Student: An arginine stands out in this site, on a strand that meets loops of the nanobody. The target is a SpoVT/AbrB family transcription regulator, possibly just one domain of it, and both chains are numbered sequentially.

Target: MEESNMAEEVLLRFHAKISSGGRITLPETSRKYLKLKNGDFVKIRVKKVKFDESKLTIRRISEAVVYGKVASRGQITIPKHIMQALGLREGDIVEVDLLEFSYAPS

Starting nanobody: QVQLVESGGGLVQAGGSLRLSCAASGSIFFILAMGWYRQAPGKERELVAAIISNLKTYYADSVKGRFTISRDNAKNTVYLQMNSLKPEDTAVYYCNFLVYLRGNTRGEDDRYWGKGTPVTVSS

Backbone model:
């Protein structure tokens, strides 16, 4: 039996709209809080979500882990094969868990 | 340990306006969704308006064009501007926050409700 994920701390959770090129933006307030800059590395969990309006709840449909590099203006690219595997397209809203990050070598 | 405090309810004549406020107090945290529900006597509680992900707004069909939801992120406060009020808008209005608490290692969400603020619209 494959062991389930260890209990990973979620450092931040946010929602983002996927822009052209599969890009999502880490919110500026979060970047300032964690001192994340262009070139830094992140491990994120990207989740396809559906909003249930009757109960104001967010249903999580599927997810994948992405290792990314923070680009200008806090952008992170979701790889095309992950976009396809989750059925995500430009304009979709995703839930993003920041699991880990590291600063680029100076 | 989040407390929600609603204000702004009361008695108003049909065609009038009210502005509801709901302020969250307690520990700093991330807010995933905020919304307003209402419950009229003898009816089920219904979602009236919501801000989801700070990116998307929702309105029940019965209030579209008359109600506007907004938020003040610096104050952790959500507002409901209710214009062109009708007697059928009479209800107790509840705010609801869906939040992620700081220090939650399992990534689970928590939901908080206000105590409610009554709104009466007379004809």
């Amino acid at each position: 039996m494959e062991e389930s994920n260890m209990a990973e701390e979620v450092l931040l959770r946010f929602h983002a709209k996927i822009s052209s090129g599969g890009r999502i933006t880490l919110p500026e307030t979060s970047r300032k809080y964690l001192k994340l800059k262009n070139g830094d590395f992140v491990k994120i969990r990207v989740k396809k979500v559906k909003f249930d309006e009757s109960k104001l709840t967010i249903r999580r449909i599927s997810e994948a882990v992405v290792y990314g590099k923070v680009a200008s203006r806090g952008q992170i690219t979701i790889p095309k094969h992950i976009m396809q595997a989750l059925g995500l397209r430009e304009g979709d809203i995703v839930e993003v868990d920041l699991l880990e990050f590291s600063y680029a070598p100076s | 340990q989040v407390q929600l405090v609603e204000s702004g309810g009361g008695l108003v004549q049909a065609g009038g306006s009210l502005r509801l406020s709901c302020a969250a107090s307690g520990s700093i945290f991330f807010i995933l969704a905020m919304g307003w529900y209402r419950q009229a006597p003898g009816k089920e509680r219904e979602l009236v308006a919501a801000i989801i992900s700070n990116l998307k707004t929702y309105y029940a069909d019965s209030v579209k064009g008359r109600f506007t939801i907004s938020r003040d992120n610096a104050k952790n406060t959500v507002y409901l501007q209710m214009n062109s009020l009708k007697p059928e808008d009479t209800a107790v209005y509840y705010c609801n926050f869906l939040v992620y608490l700081r220090g939650n290692t399992r990534g689970e969400d928590d939901r908080y409700w206000g105590k409610g603020t009554p709104v009466t619209v007379s004809s």

Tutor: That is the target's Arg13. The site also includes His15 on the same strand and a stretch from Phe51 to Arg60. Every structure and effect on binding here is a computed prediction, presumably a reasonable guess, but not a measurement. Each round edits the template, meaning the best design so far.

Student: What happens with tyrosine in place of Ser53, in the binder's CDR2?

Tutor: Predicted binding is reduced. The serine sits against the target's His15 and hydrogen-bonds to it. A bulky ring may not fit there, but the variant cannot be placed reliably, so its contacts are unknown.

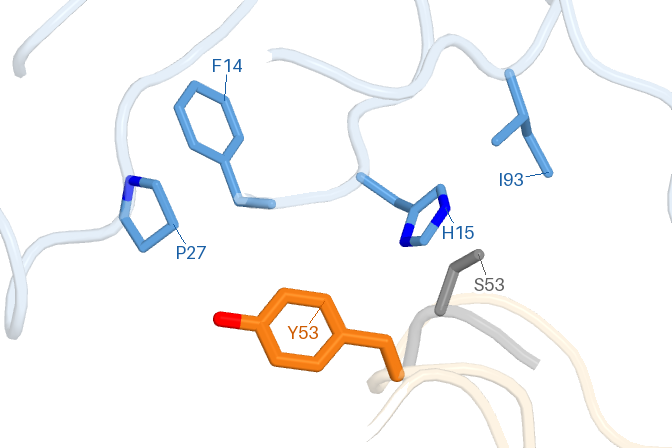
Tyrosine in place of Ser53 near the target's His15 and Ile93, with the old side chain gray, the new one orange and target residues blue. In every panel, a dashed line is a polar contact in that particular model; some don't hold up in repeat predictions, and the text doesn't count them.

Student: How about valine in place of Ile52 in CDR2, with phenylalanine in place of Leu98 in CDR3?

Tutor: That is a poorer predicted binder. In the template, Ile52 rests on the target's Phe51 and Leu98 on its Ile58. Shrinking one hydrophobic side chain and enlarging the other could spoil the fit, but the new pose is uncertain and neither edit can be singled out.

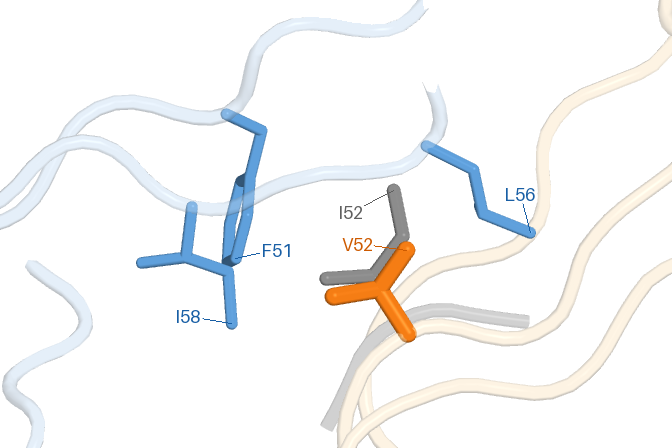
Valine in place of Ile52, with the target's Phe51, Leu56 and Ile58.

Student: And aspartate in place of Gly35 in CDR1, plus glycine in place of Arg111 in CDR3?

Tutor: The pair is predicted to be very damaging. Gly35 grazes the target's Leu56, while Arg111 hydrogen-bonds to the backbone of the target's Lys55 and Leu56. Glycine cannot make those side-chain bonds, and aspartate would put a charge beside a greasy residue. Either might matter, and no dependable pose emerges.

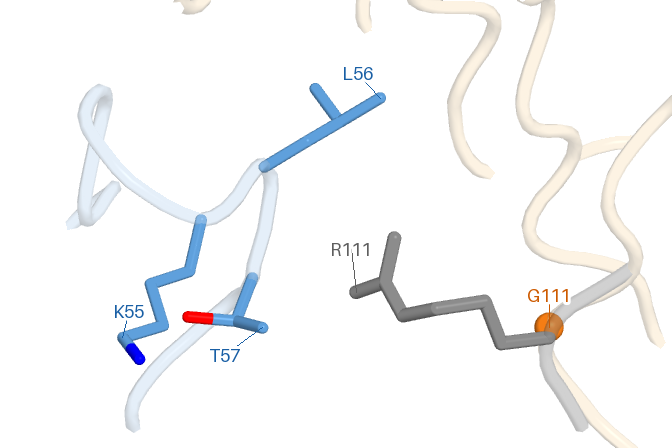
Glycine in place of Arg111, overlaid on the template's pose, with the target's Lys55, Leu56 and Thr57.

Student: What does leucine in place of Ile52 do alone?

Tutor: It is predicted to bind more weakly. Leucine matches isoleucine in size but branches farther from the backbone, so the contact with the target's Phe51 may depend on shape. That is an inference, since this variant's placement is also unclear.

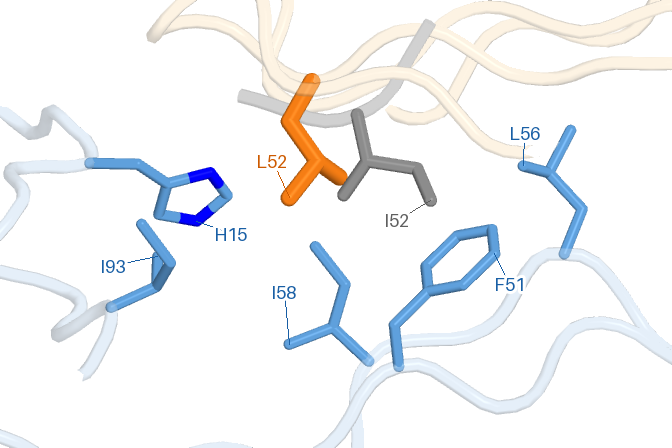
Leucine in place of Ile52, among the target's Phe51, Leu56 and Ile58.

Student: What about glycine in place of Ser53 and valine in place of Tyr58, both in CDR2?

Tutor: Predicted binding is essentially unchanged, so the starting design remains the template. Glycine gives up the hydrogen bond to the target's His15 and only brushes it. Valine still meets the target's Glu53, as the tyrosine does, and the binder's Arg102 now lies against the target's Tyr33. Unless these changes offset each other, a small side chain at binder position 53 may matter more than its hydrogen bond.

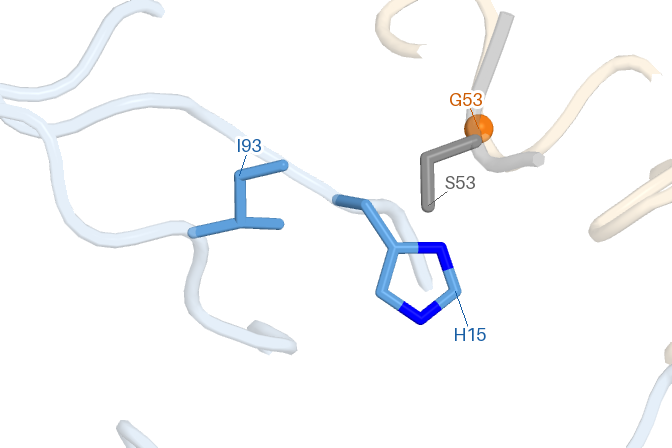
Glycine in place of Ser53, beside the target's His15 and Ile93.

Student: Suppose we take tryptophan in place of Tyr58 and isoleucine in place of Leu98.

Tutor: Predicted binding is improved, and both edits enter the template. Tryptophan keeps the contact with the target's Glu53 and offers a broader ring. At binder position 98, the contact moves from the target's Ile58 to its Leu56. Either could give a snugger fit, and this round cannot divide the credit.

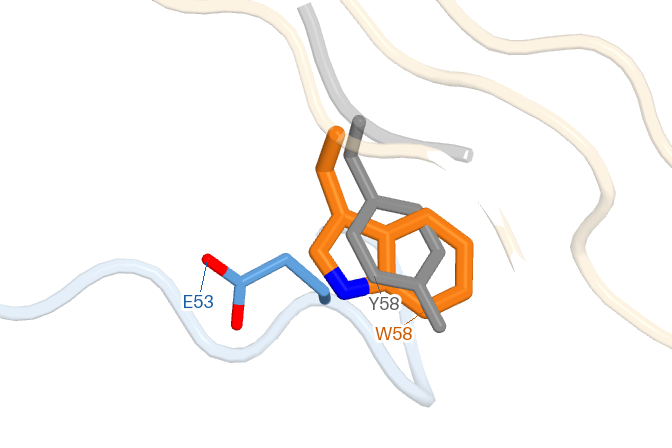
Tryptophan in place of Tyr58, next to the target's Glu53.

Student: What comes of phenylalanine in place of Tyr100 and alanine in place of Arg111, both in CDR3?

Tutor: They are predicted to be tolerated, with no clear gain, so the template stays. Phenylalanine loses the hydrogen bond to the backbone of the target's Val10, but still touches Val10 and Arg13 and adds Leu12. Alanine loses the bond to the target's Leu56 backbone, which the binder's Tyr37 now picks up. The binder's Lys56 also loses its salt bridge to the target's Glu53. Arg111 seems replaceable here, which casts some suspicion on the earlier aspartate at position 35.

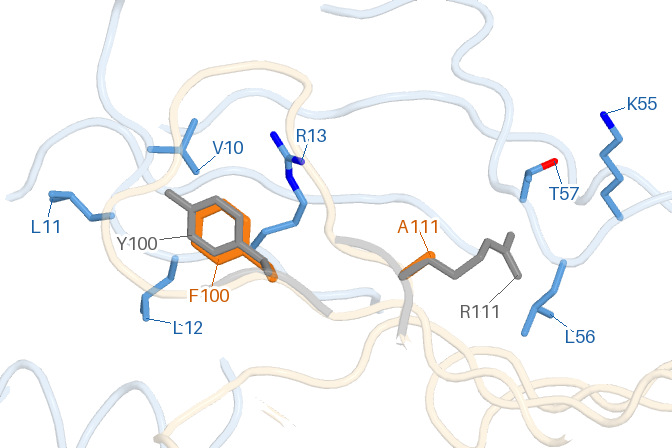
Phenylalanine in place of Tyr100 and alanine in place of Arg111, with the target's Val10 to Arg13 and Lys55 to Thr57.

Student: And valine in place of Asn96 with leucine in place of Tyr100, again in CDR3?

Tutor: This design is predicted to bind more tightly and becomes the template. Valine, like the asparagine, only skims the target's Leu56. Leucine gives up the tyrosine's contacts with the target's Val10 and hardly reaches Arg13. The pose shifts, though, and the binder's Phe29 settles onto the target's Val10, Leu11 and Leu12. Meanwhile the binder's Phe30 leaves the target's Leu12, and its Leu32 leaves the target's Arg13 and His15. The gain may come from this new seating, but which edit drives it is unresolved.

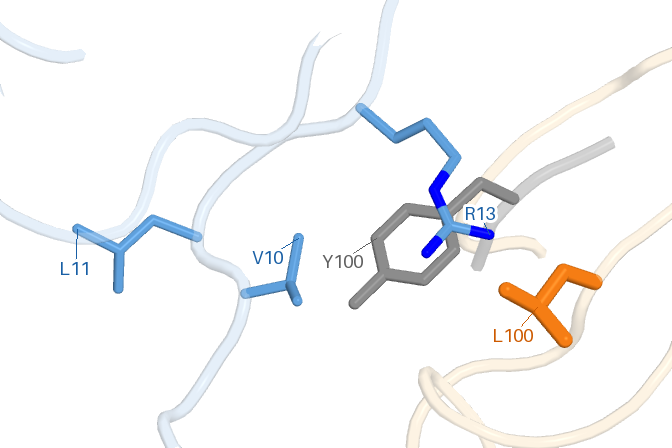
Leucine in place of Tyr100, with the target's Val10, Leu11 and Arg13.

Student: How does glutamine in place of Phe30, in CDR1, fare with phenylalanine in place of Ile98?

Tutor: Predicted binding is greatly reduced. Phe30 now lies against the target's Arg13 and His15, both good partners for an aromatic ring, and Ile98 against its Leu56. Glutamine removes that ring, while phenylalanine at 98 may crowd the interface. There is no trustworthy pose to say which matters.

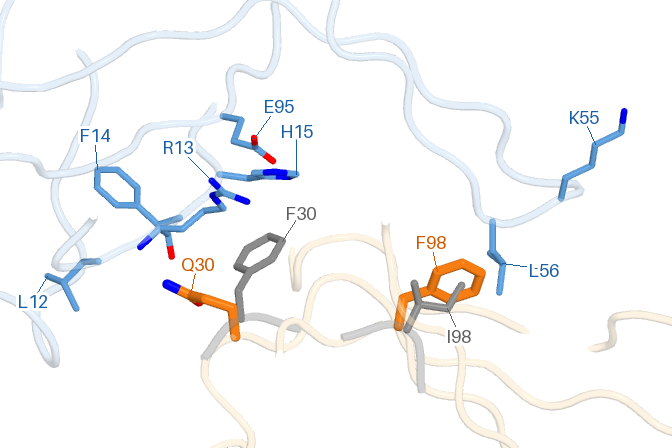
Glutamine in place of Phe30 and phenylalanine in place of Ile98, overlaid on the template's pose, with the target's Arg13, His15 and Leu56.

Student: What about asparagine in place of Ile52 and tryptophan in place of Lys56, in CDR2?

Tutor: That is a much poorer predicted binder, with no settled pose. Ile52 nestles among the target's Phe51, Glu53 and Leu56, a largely hydrophobic spot that probably suits asparagine badly. The binder's Lys56 forms a salt bridge with the target's Glu53 and leans on its Ile93, and tryptophan cannot supply the charge. Both edits could contribute.

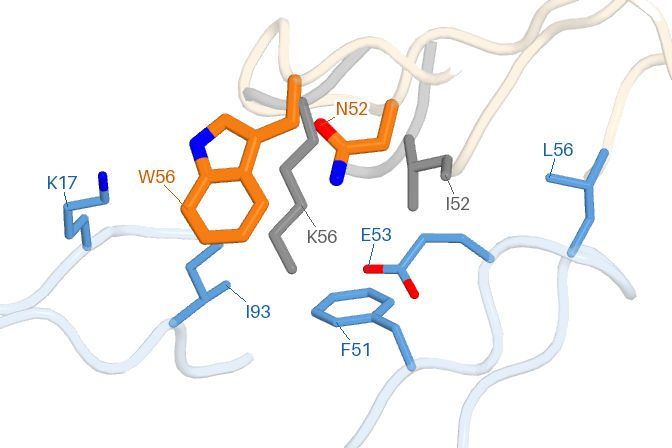
Asparagine in place of Ile52 and tryptophan in place of Lys56, overlaid on the template's pose, with the target's Phe51, Glu53, Leu56 and Ile93.

Student: And glutamate in place of Asp109, in CDR3?

Tutor: It is predicted to be advantageous, and the template takes it on. In the shifted pose, the aspartate pairs with the target's Arg60 but not its Arg13. Glutamate, one carbon longer, reaches both. That apparently outweighs coming close to the like charge of the target's Glu95.

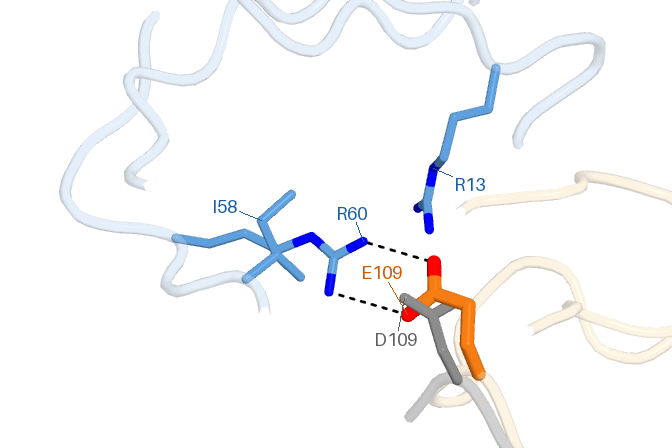
Glutamate in place of Asp109, with the target's Arg13, Ile58 and Arg60.

Student: What does asparagine in place of Leu32 do in CDR1?

Tutor: It is predicted to bind far more weakly. Both side chains touch the target's Ile58, so the contact survives while its chemistry changes. A polar amide against a hydrophobic residue probably sheds water without gaining hydrogen bonds in return.

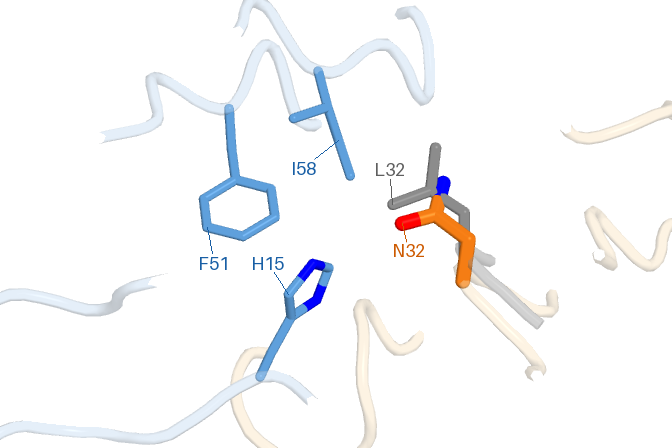
Asparagine in place of Leu32, near the target's His15, Phe51 and Ile58.

Student: How about leucine in place of Phe29 in CDR1, with aspartate in place of Glu109?

Tutor: Predicted binding is reduced. Leucine keeps the target's Leu11 and Leu12 but loses its Val10 and Arg13. The binder's Leu100 and Gly107 gain contacts with that arginine, while its Leu55 leaves the target's His15. Aspartate bridges the target's Arg13 and Arg60 this time, so missing salt bridges do not explain the drop.

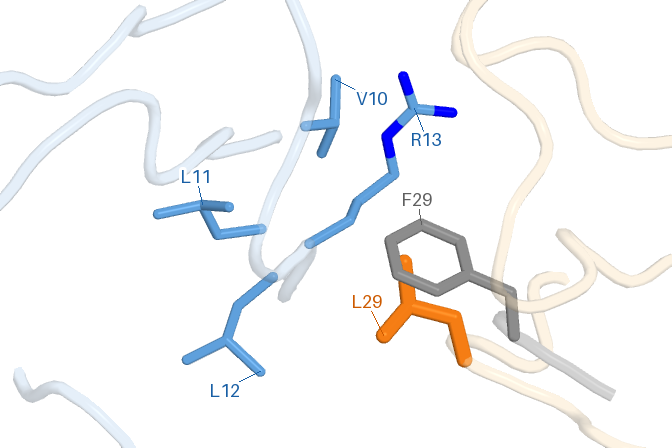
Leucine in place of Phe29, along the target's Val10, Leu11, Leu12 and Arg13.

Student: And leucine in place of Phe29 by itself?

Tutor: Predicted binding is about the same, and the template keeps phenylalanine. Leucine now touches only the target's Val10, but the binder's Leu100 leans on the target's Arg13 and the backbone of its Gly107 hydrogen-bonds to that arginine, perhaps compensating. This points to aspartate at 109 as the liability in the previous round.

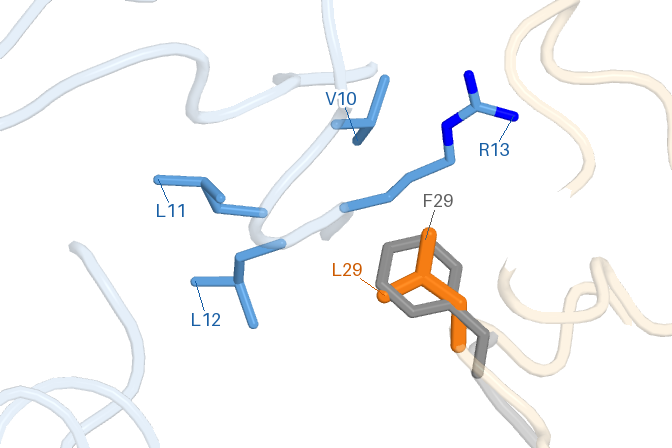
Leucine in place of Phe29 as a single edit, with the target's Val10 to Arg13.

Student: What about aspartate in place of Glu108, in CDR3?

Tutor: It is predicted to be tolerated, without a benefit, and is not carried forward. Neither residue makes a lasting contact with the target, so shortening this acid presumably has little to disturb.

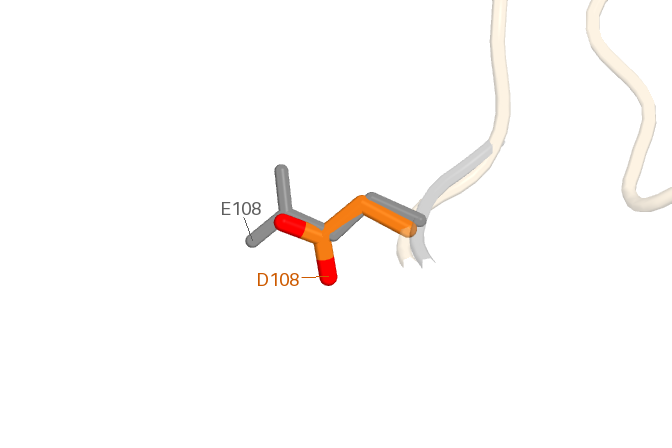
Aspartate in place of Glu108, with no target residue near enough to draw.

Student: And valine in place of Leu32?

Tutor: It is a poorer predicted binder, though less so than the asparagine variant. Valine still touches the target's Ile58 and stays hydrophobic, but is shorter and branches earlier. Together, the two variants suggest that this spot needs both leucine's greasiness and its reach.

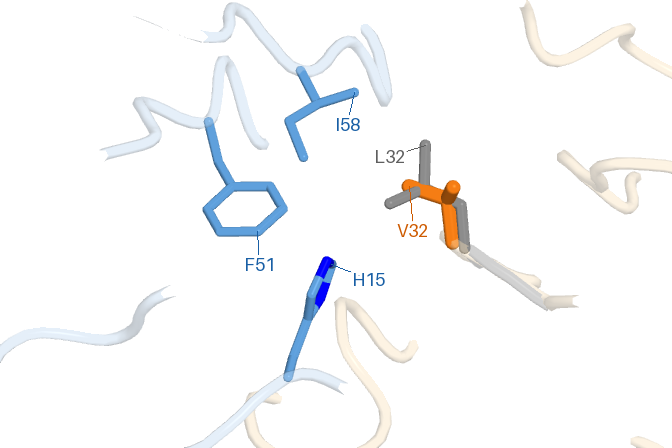
Valine in place of Leu32, near the target's His15, Phe51 and Ile58.

Student: Which design comes out best overall?

Tutor: The template carrying Trp58, Val96, Ile98, Leu100 and Glu109. Its predicted binding is greatly improved over the start, and its interface is modelled with confidence.

Final nanobody: QVQLVESGGGLVQAGGSLRLSCAASGSIFFILAMGWYRQAPGKERELVAAIISNLKTWYADSVKGRFTISRDNAKNTVYLQMNSLKPEDTAVYYCVFIVLLRGNTRGEEDRYWGKGTPVTVSS

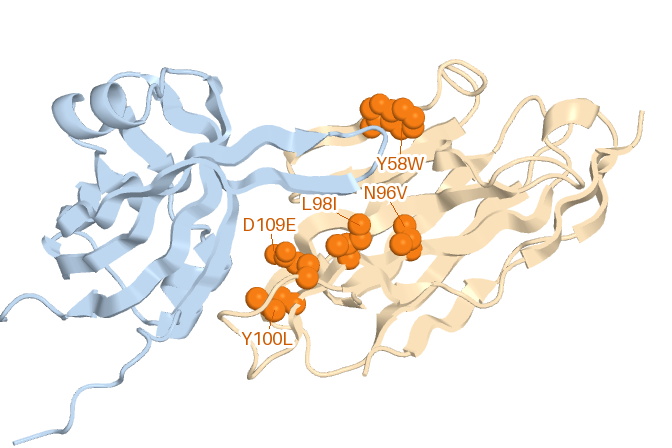
The whole final complex, with the target pale blue, the binder pale orange and the side chains that differ from the start as orange spheres.

Student: So what does this target want from a binder?

Tutor: The predictions favor well-fitted hydrophobic side chains against the target's Phe51, Leu56 and Ile58, most clearly the binder's Leu32 and Ile52. They also favor glutamate at binder position 109, facing the target's Arg13 and Arg60. The binder's Ile98 on the target's Leu56 and Trp58 by its Glu53 are supported only as a pair, as are the binder's Val96 and Leu100.

Along the target's strand from Val10 to His15, the predictions accept phenylalanine or leucine at binder position 29, and suggest keeping the ring at 30 and a small residue at 53. Binder positions 108 and 111 look more forgiving.

They argue against asparagine or valine at binder position 32, leucine at 52, tyrosine at 53 and aspartate at 109. Aspartate at 35, phenylalanine at 98, glutamine at 30, valine or asparagine at 52 and tryptophan at 56 are also suspect, though each appears only alongside another edit.